Scientist: This site mixes charged side chains, nonpolar patches and exposed backbone across helices and loops. A binder has to cover the greasy parts while giving any buried polar group a partner in place of water. The target is a Ner winged helix-turn-helix DNA-binding domain-containing protein, and the binder is a nanobody, numbered sequentially rather than by an antibody scheme.

Target: MMNGKEVISADWHRIDIVAALHKRGMTMRGLSEDAGLKPDTLKNALARSYPKGERIIAGALNVDPASIWPSRYMRKAS

Starting binder: QVQLVESGGGMVQPGGSLRLSCAASGFTFSDYIMSWVRRAPGKGPEWVSTILSRTGRTSYADSVKGRFTISRDNAKNTLYLQMNSLKPEDTALYYCATSSIGGDRFGSHWGQGTQVTVSS

Folding the sequences together gives this model.
Amino acid sequence: MMNGKEVISADWHRIDIVAALHKRGMTMRGLSEDAGLKPDTLKNALARSYPKGERIIAGALNVDPASIWPSRYMRKAS
Amino acid sequence: QVQLVESGGGMVQPGGSLRLSCAASGFTFSDYIMSWVRRAPGKGPEWVSTILSRTGRTSYADSVKGRFTISRDNAKNTLYLQMNSLKPEDTALYYCATSSIGGDRFGSHWGQGTQVTVSS
Repeated sequence: MMNGKEVISADWHRIDIVAALHKRGMTMRGLSEDAGLKPDTLKNALARSYPKGERIIAGALNVDPASIWPSRYMRKAS
Repeated sequence: QVQLVESGGGMVQPGGSLRLSCAASGFTFSDYIMSWVRRAPGKGPEWVSTILSRTGRTSYADSVKGRFTISRDNAKNTLYLQMNSLKPEDTALYYCATSSIGGDRFGSHWGQGTQVTVSS
């Protein structure tokens, strides 16, 4: 467990993502609809890799997606 | 190819007004959420205001509510910020910003900024 493995723990918690949007007067549902998606589609980005949804959320917060989900944008083995 | 160019900054006395503009090119402006973000000297970025793309819904930081108005003109590919009742603490470099454009790019694009200085 401690031997040579680095734990990647920098991803924002989903609660913090939603709260950050809320502080800016936005909701996940509102962003989803504003992007032309069904209201429940954008929230899939909170649960799993979904690059388009990740870009929408990160753009609304004016940061890179890798700042919110470093684990999803780390170098991946081929 | 994506460009965001802010303008309209300047020096103004407390209580004064300025109107900022952001000319956008290289992308379908009407499809994107647009924001104003500012950086005071020696400070990190502070979100100011956002306007949504389809709904046009607006939101503001508590520090600027009631004084600043964000708007957009999709026909002109231009974002605006009307700033009234300016205070010395509004002194900052103001940027317009949008989400990542293109498939695998990072989250936001920013312009060069326009300086707003509020001093007596």

How do they meet?

Colleague: The structures and binding effects are all computed, not measured, and may be mistaken. The binder's CDR2 residues Ser53, Arg54 and Thr55 hydrogen-bond to target Asp34. Its CDR3 lies along target Arg55, Gly59, Asn62 and Asp64, while its framework residues Val37 and Trp47 rest against target Asn62 and Arg24, respectively.

Scientist: Does swapping the binder's serine 35 to glycine and glycine 103 to isoleucine disrupt association?

Colleague: Yes, predicted association is severely disrupted. Binder Ser35 and Gly103 only graze target Asn62 and Arg55, respectively, yet the mutant has no reliable bound arrangement. Those light contacts don't explain the loss, and the swaps can't be judged separately. The starting design stays.

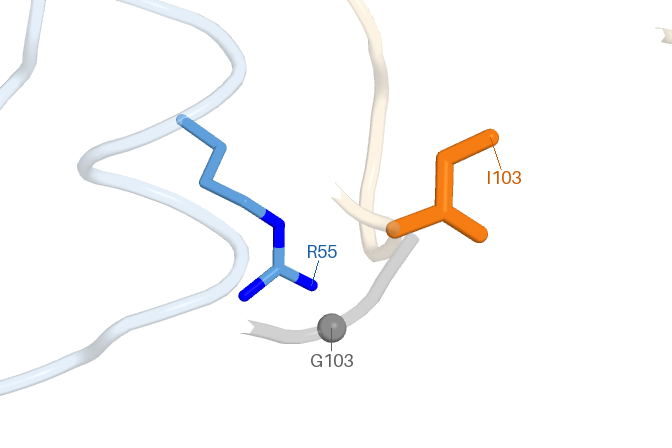
Glycine 103 to isoleucine is laid onto the earlier pose near target Arg55, with the old side chain gray, the new one orange and target residues blue. Only one of the repeated predictions is pictured each time, with dashes for its possible hydrogen bonds; the discussion ignores those that don't recur across predictions.

Scientist: Before I put serine 108 to isoleucine on the order sheet, does it hurt binding?

Colleague: No, it's predicted to help, and it carries forward. Binder Ser108 touches target Asn62. Isoleucine keeps that contact, reaches target Val63 and forms a backbone hydrogen bond to target Asp64. The larger nonpolar side chain plausibly seats CDR3 more snugly against this loop.

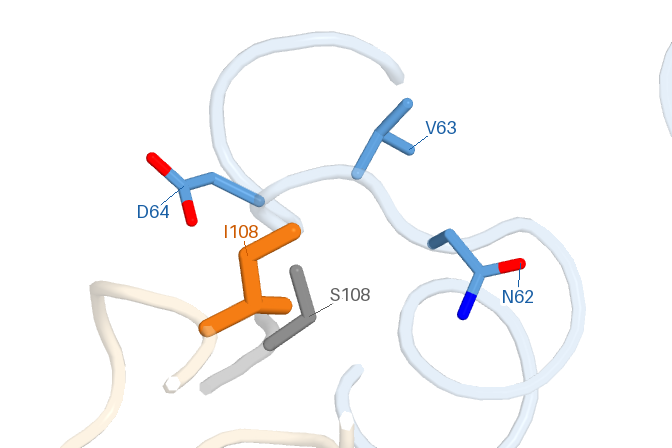
Serine 108 to isoleucine is shown with target Asn62, Val63 and Asp64.

Scientist: Would the phenylalanine 106 to tyrosine mutant bind weaker than the best design so far, or stronger?

Colleague: Weaker, by prediction, so phenylalanine stays. The old CDR3 ring just brushes target Asp64. Tyrosine lies against target Tyr73, and binder Ile33 gains contact with target Ala60. Those gains leave the decline unexplained.

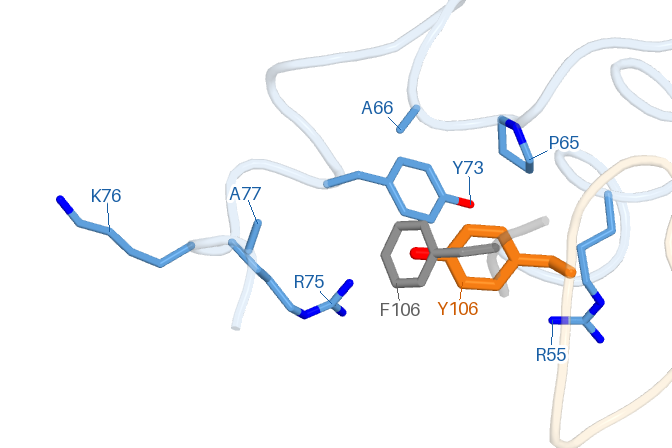
Phenylalanine 106 to tyrosine is shown near target Arg55, Pro65, Ala66 and Tyr73.

Scientist: Does glycine 103 to glutamine disrupt association?

Colleague: Yes, modelled association weakens, so the swap is dropped. Neither residue at this CDR3 position holds a lasting target contact. The loop may need backbone angles that glycine adopts more easily.

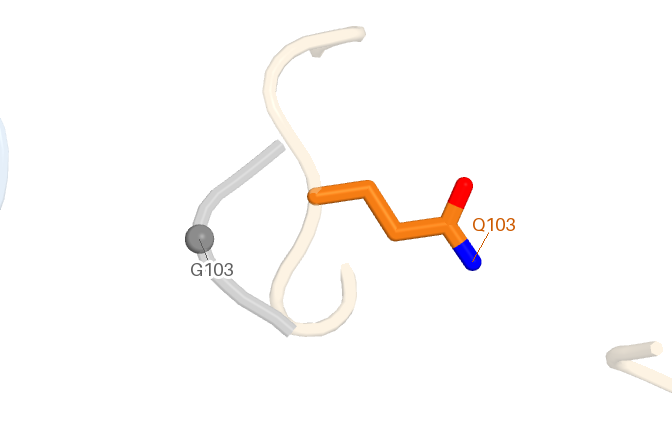
Glycine 103 to glutamine is shown with no target residue close enough to draw.

Scientist: Before I order arginine 105 to proline with isoleucine 108 to lysine, does that pair hurt binding?

Colleague: Yes, predicted binding suffers, and neither is kept. Binder Arg105 has no steady partner, whereas proline meets target Tyr73, and binder Ile33 picks up target Ala60. Lysine retains the backbone bond to target Asp64 but loses isoleucine's packing against target Asn62 and Val63. That loss could be responsible, as could proline's constraint on the loop.

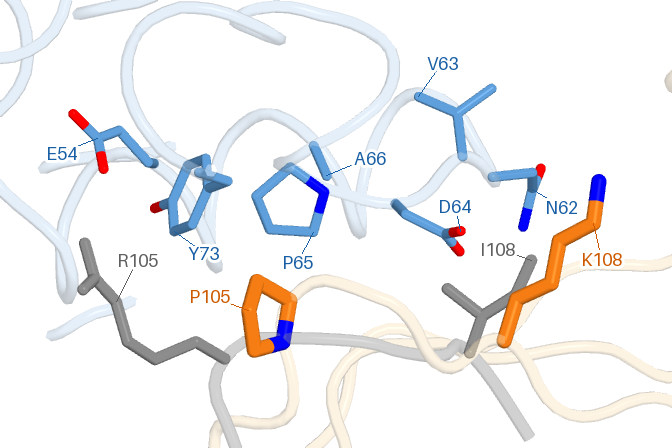
Arginine 105 to proline and isoleucine 108 to lysine are shown near target Asn62, Val63, Asp64 and Tyr73.

Scientist: Would phenylalanine 106 to leucine bind weaker or stronger?

Colleague: Weaker is the expectation, so it's set aside. A glancing contact with target Asp64 gives way to packing against target Arg55. Leucine is smaller and not flat, but the contacts offer no clear reason for the drop.

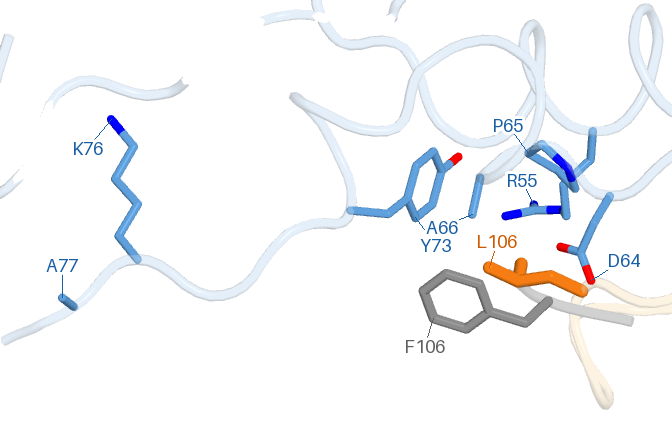
Phenylalanine 106 to leucine is shown near target Arg55, Asp64, Pro65 and Tyr73.

Scientist: Does serine 35 to glycine with serine 99 to arginine disrupt association?

Colleague: Yes, drastically in the prediction, and both are discarded. In the best design so far, binder Ser35 hydrogen-bonds to target Asn62, and binder Ser99 sits against target Gly59. The mutant can't be placed with confidence. Glycine removes a bonding hydroxyl and arginine may crowd the target helix, so either could be at fault.

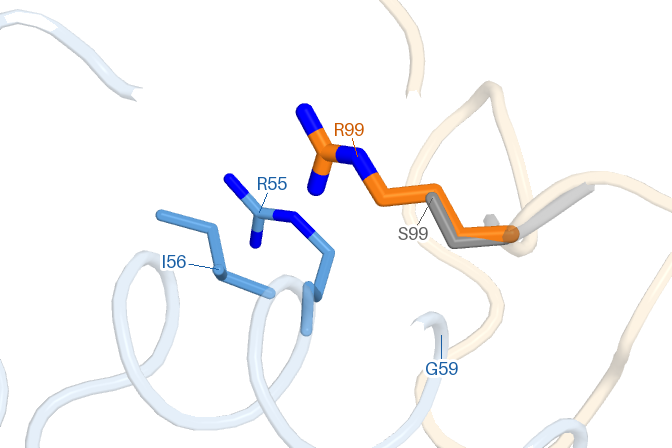
Serine 99 to arginine is laid onto the earlier pose beside target Arg55, Ile56 and Gly59.

Scientist: If I order arginine 54 to phenylalanine, will binding suffer?

Colleague: Yes, the predicted loss is large, so arginine stays. Binder Arg54 bonds through its backbone to target Asp34 and lies along target Asp34, Ala35 and Gly36. With phenylalanine, no convincing complex emerges. A flexible, positive side chain probably suits this acidic helix end better than a rigid ring.

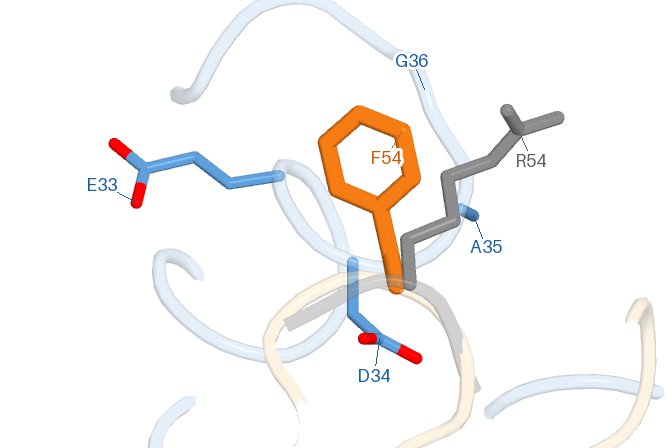
Arginine 54 to phenylalanine is laid onto the earlier pose beside target Glu33, Asp34, Ala35 and Gly36.

Scientist: Would the phenylalanine 106 to tryptophan mutant bind weaker or stronger?

Colleague: Probably neither. Predicted binding is roughly equal, and phenylalanine remains. The larger ring trades a faint touch on target Asp64 for contact with target Tyr73, apparently for no net benefit.

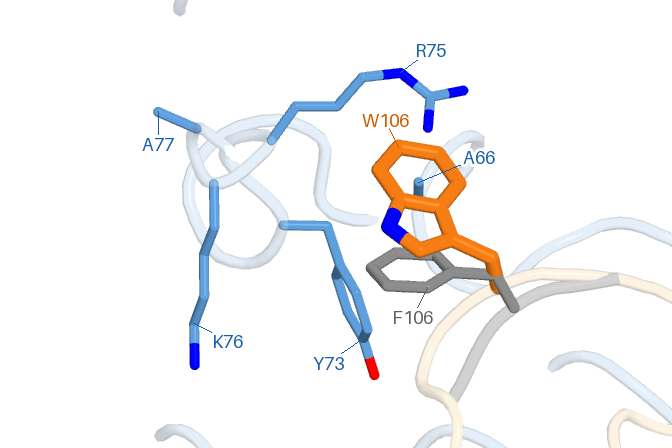
Phenylalanine 106 to tryptophan is shown near target Ala66, Tyr73 and Arg75.

Scientist: Does glycine 107 to arginine disrupt association?

Colleague: No, computed association is promoted, and arginine is kept. Binder Gly107, in CDR3, makes a backbone hydrogen bond to target Asp64, while arginine has no persistent contact in this mutant, so the contacts don't explain the gain. Longer-range attraction to that aspartate is one possibility.

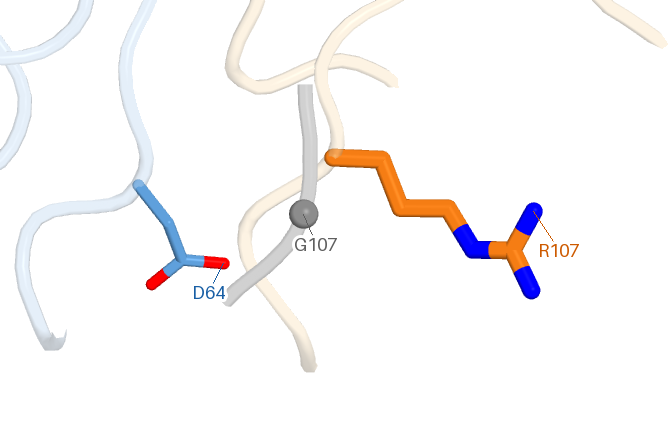
Glycine 107 to arginine is shown with target Asp64.

Scientist: Before serine 35 to alanine goes on the order sheet, does it hurt binding?

Colleague: Yes, predicted binding suffers badly, so serine stays. This CDR1 serine hydrogen-bonds to target Asn62, which alanine only skims. Since alanine is serine without the hydroxyl, that bond looks important. Losing the hydroxyl may also have harmed both mutants with glycine here.

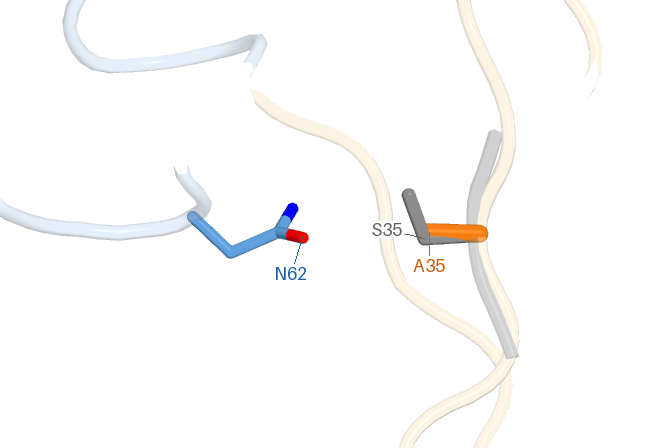
Serine 35 to alanine is shown with target Asn62.

Scientist: Would serine 59 to threonine with serine 100 to threonine bind weaker than the best design so far, or stronger?

Colleague: Stronger, the prediction says, and both carry forward. In the binder's CDR2, Thr59 keeps serine's hydrogen bond to the backbone of target Arg24 and its contact with target Gly25. In its CDR3, Ser100 grazes target Arg55, while Thr100 has no stable partner. Threonine's extra methyl may restrict local motion, but the contacts don't account for the gain, and neither swap can take sole credit.

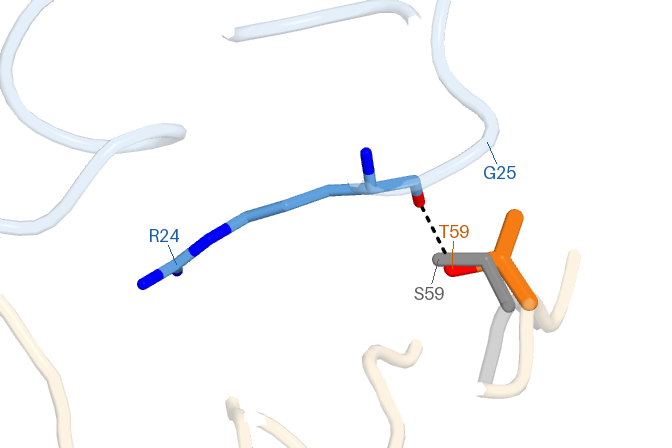
Serine 59 to threonine is shown with target Arg24 and Gly25.

Scientist: On this updated design, does arginine 54 to phenylalanine disrupt association?

Colleague: Yes, predicted association again falls sharply, and the swap is rejected. Arginine has its backbone bond to target Asp34 and rests against that residue and target Gly36, whereas the mutant finds no dependable placement. The gains elsewhere don't appear to compensate.

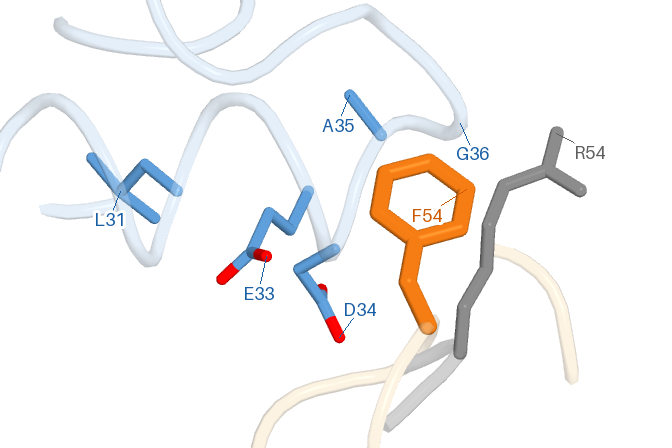
Arginine 54 to phenylalanine is laid onto the earlier pose near target Leu31, Glu33, Asp34 and Gly36.

Scientist: Before I order phenylalanine 106 to arginine, does it hurt binding?

Colleague: No, it's expected to help, and it's kept. By now binder Phe106 nestles among target Arg55, Ala58, Gly59, Val63, Asp64 and Pro65. Arginine instead lies against target Ala66 and hydrogen-bonds to the backbone of target Tyr73, which may outweigh repulsion from nearby target Arg75.

The wider interface shifts too. Binder Val37, Thr50 and Ser99 gain contacts with target Asn62, Met26 and Arg55, respectively, while binder Leu52 leaves target Met26 and binder Ile101 leaves target Arg55. The benefit may not all be local.

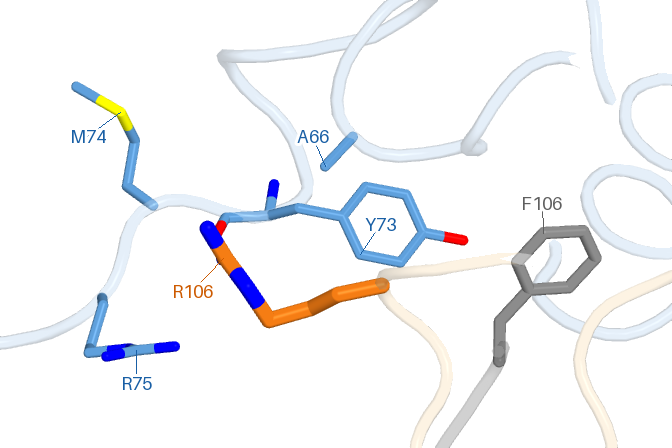
Phenylalanine 106 to arginine is shown near target Ala66, Tyr73, Met74 and Arg75, with the old binder laid onto the new pose.

Scientist: Would arginine 54 to tyrosine bind weaker or stronger?

Colleague: Far weaker, by prediction, so arginine remains. Its backbone bond and packing around target Asp34 and Gly36 give way to an uncertain arrangement. A hydroxyl on the ring seems no substitute for arginine's shape and charge.

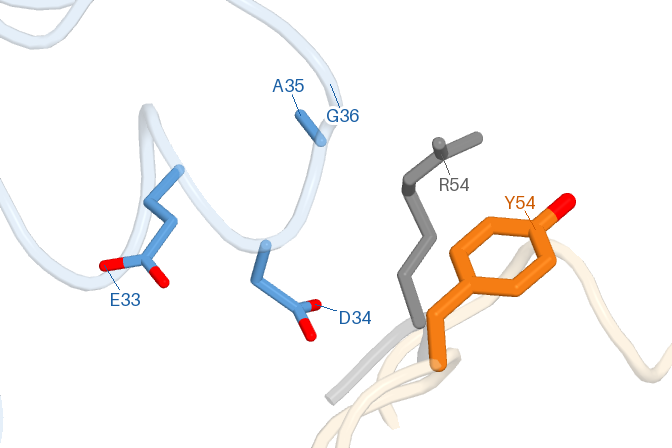
Arginine 54 to tyrosine is laid onto the earlier pose beside target Glu33, Asp34, Ala35 and Gly36.

Scientist: Does leucine 52 to isoleucine with arginine 54 to lysine disrupt association?

Colleague: Yes, modelled association is heavily disrupted, and neither is adopted. Binder Leu52 contacts target Leu31 and Asp34, beside binder Arg54's hold on target Asp34 and Gly36. The mutant has no trustworthy bound structure. Keeping charge and greasiness evidently isn't enough, though the cause could be isoleucine's earlier branching, the loss of arginine's broad guanidinium group, or both.

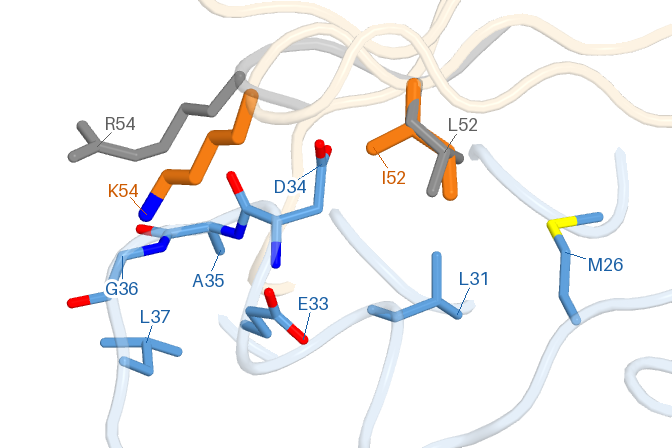
Leucine 52 to isoleucine and arginine 54 to lysine are laid onto the earlier pose near target Met26, Leu31, Asp34 and Gly36.

Scientist: If I put threonine 50 to phenylalanine on the order sheet, does binding suffer?

Colleague: Yes, the computed penalty is large, so threonine stays. This small CDR2 residue sits against target Met26, and with phenylalanine the binder has no well-defined position. There is probably too little room for a ring.

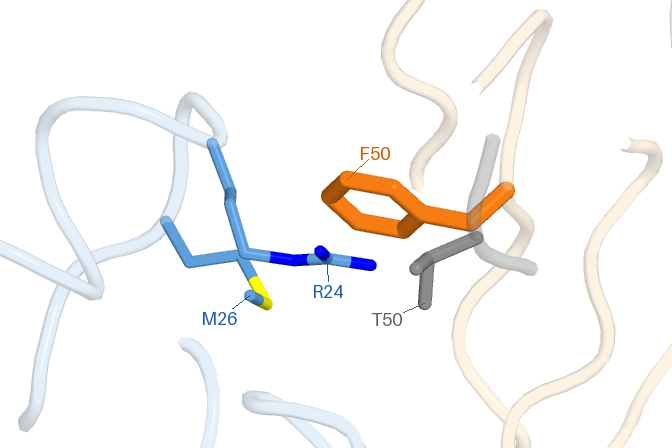
Threonine 50 to phenylalanine is shown with target Arg24 and Met26.

Scientist: Would arginine 106 to phenylalanine with isoleucine 108 to leucine bind weaker or stronger?

Colleague: Weaker, as modelled, and both are left out. Phenylalanine returns to the target patch around Gly59 and Pro65, giving up target Ala66 and the bond to target Tyr73. Leucine still touches target Asn62 and Val63 but lacks the backbone bond to target Asp64. Binder Val37, Ser99 and Thr100 also lose target Asn62, Arg55 and Pro65, respectively. Undoing the favorable arginine probably contributes, but leucine's share isn't isolated.

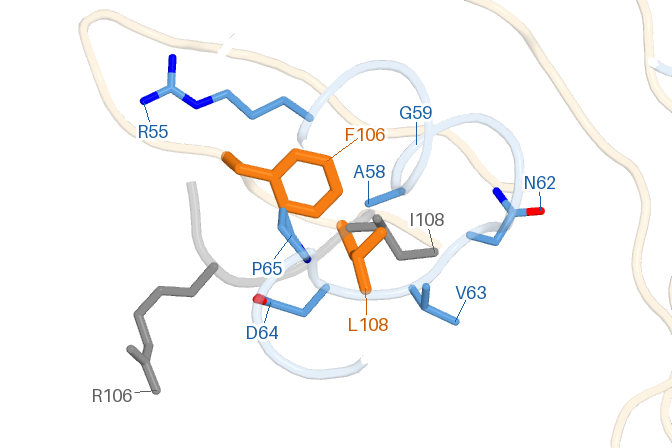
Arginine 106 to phenylalanine and isoleucine 108 to leucine are shown near target Gly59, Asn62, Val63, Asp64 and Pro65, with the old binder laid onto the new pose.

Scientist: Which design comes out best overall?

Colleague: The one combining serine 59 to threonine, serine 100 to threonine, phenylalanine 106 to arginine, glycine 107 to arginine and serine 108 to isoleucine. It is predicted to bind far better than the start, with a confidently modelled interface in which binder Arg107 does contact target Asp64.

Final binder: QVQLVESGGGMVQPGGSLRLSCAASGFTFSDYIMSWVRRAPGKGPEWVSTILSRTGRTTYADSVKGRFTISRDNAKNTLYLQMNSLKPEDTALYYCATSTIGGDRRRIHWGQGTQVTVSS

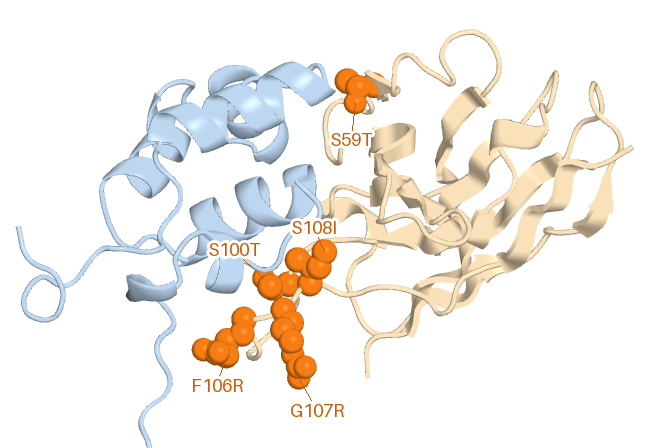
The whole final complex is shown with the target pale blue, the binder pale orange and side chains that differ from the start as orange spheres.

Scientist: So what does this target want from a binder?

Colleague: The predictions favor a CDR2 that surrounds target Asp34 with hydrogen bonds from binder Ser53, Arg54 and Thr55, with Leu52 alongside. They also favor a hydroxyl at binder position 35 for target Asn62, and a compact residue at 50 against target Met26.

In the binder's CDR3, they favor nonpolar Ile108 against target Asn62 and Val63, Arg107 near target Asp64, Arg106 reaching the backbone of target Tyr73, and glycine at 103. The binder's threonines at 59 and 100 are supported only as a pair.

They argue against removing the binder's hydroxyl at 35, putting aromatic rings at 50 or 54, or combining isoleucine at 52 with lysine at 54. Nor do they reward packing for its own sake: at 106, a hydrogen-bonding arginine is favored over a well-nestled ring.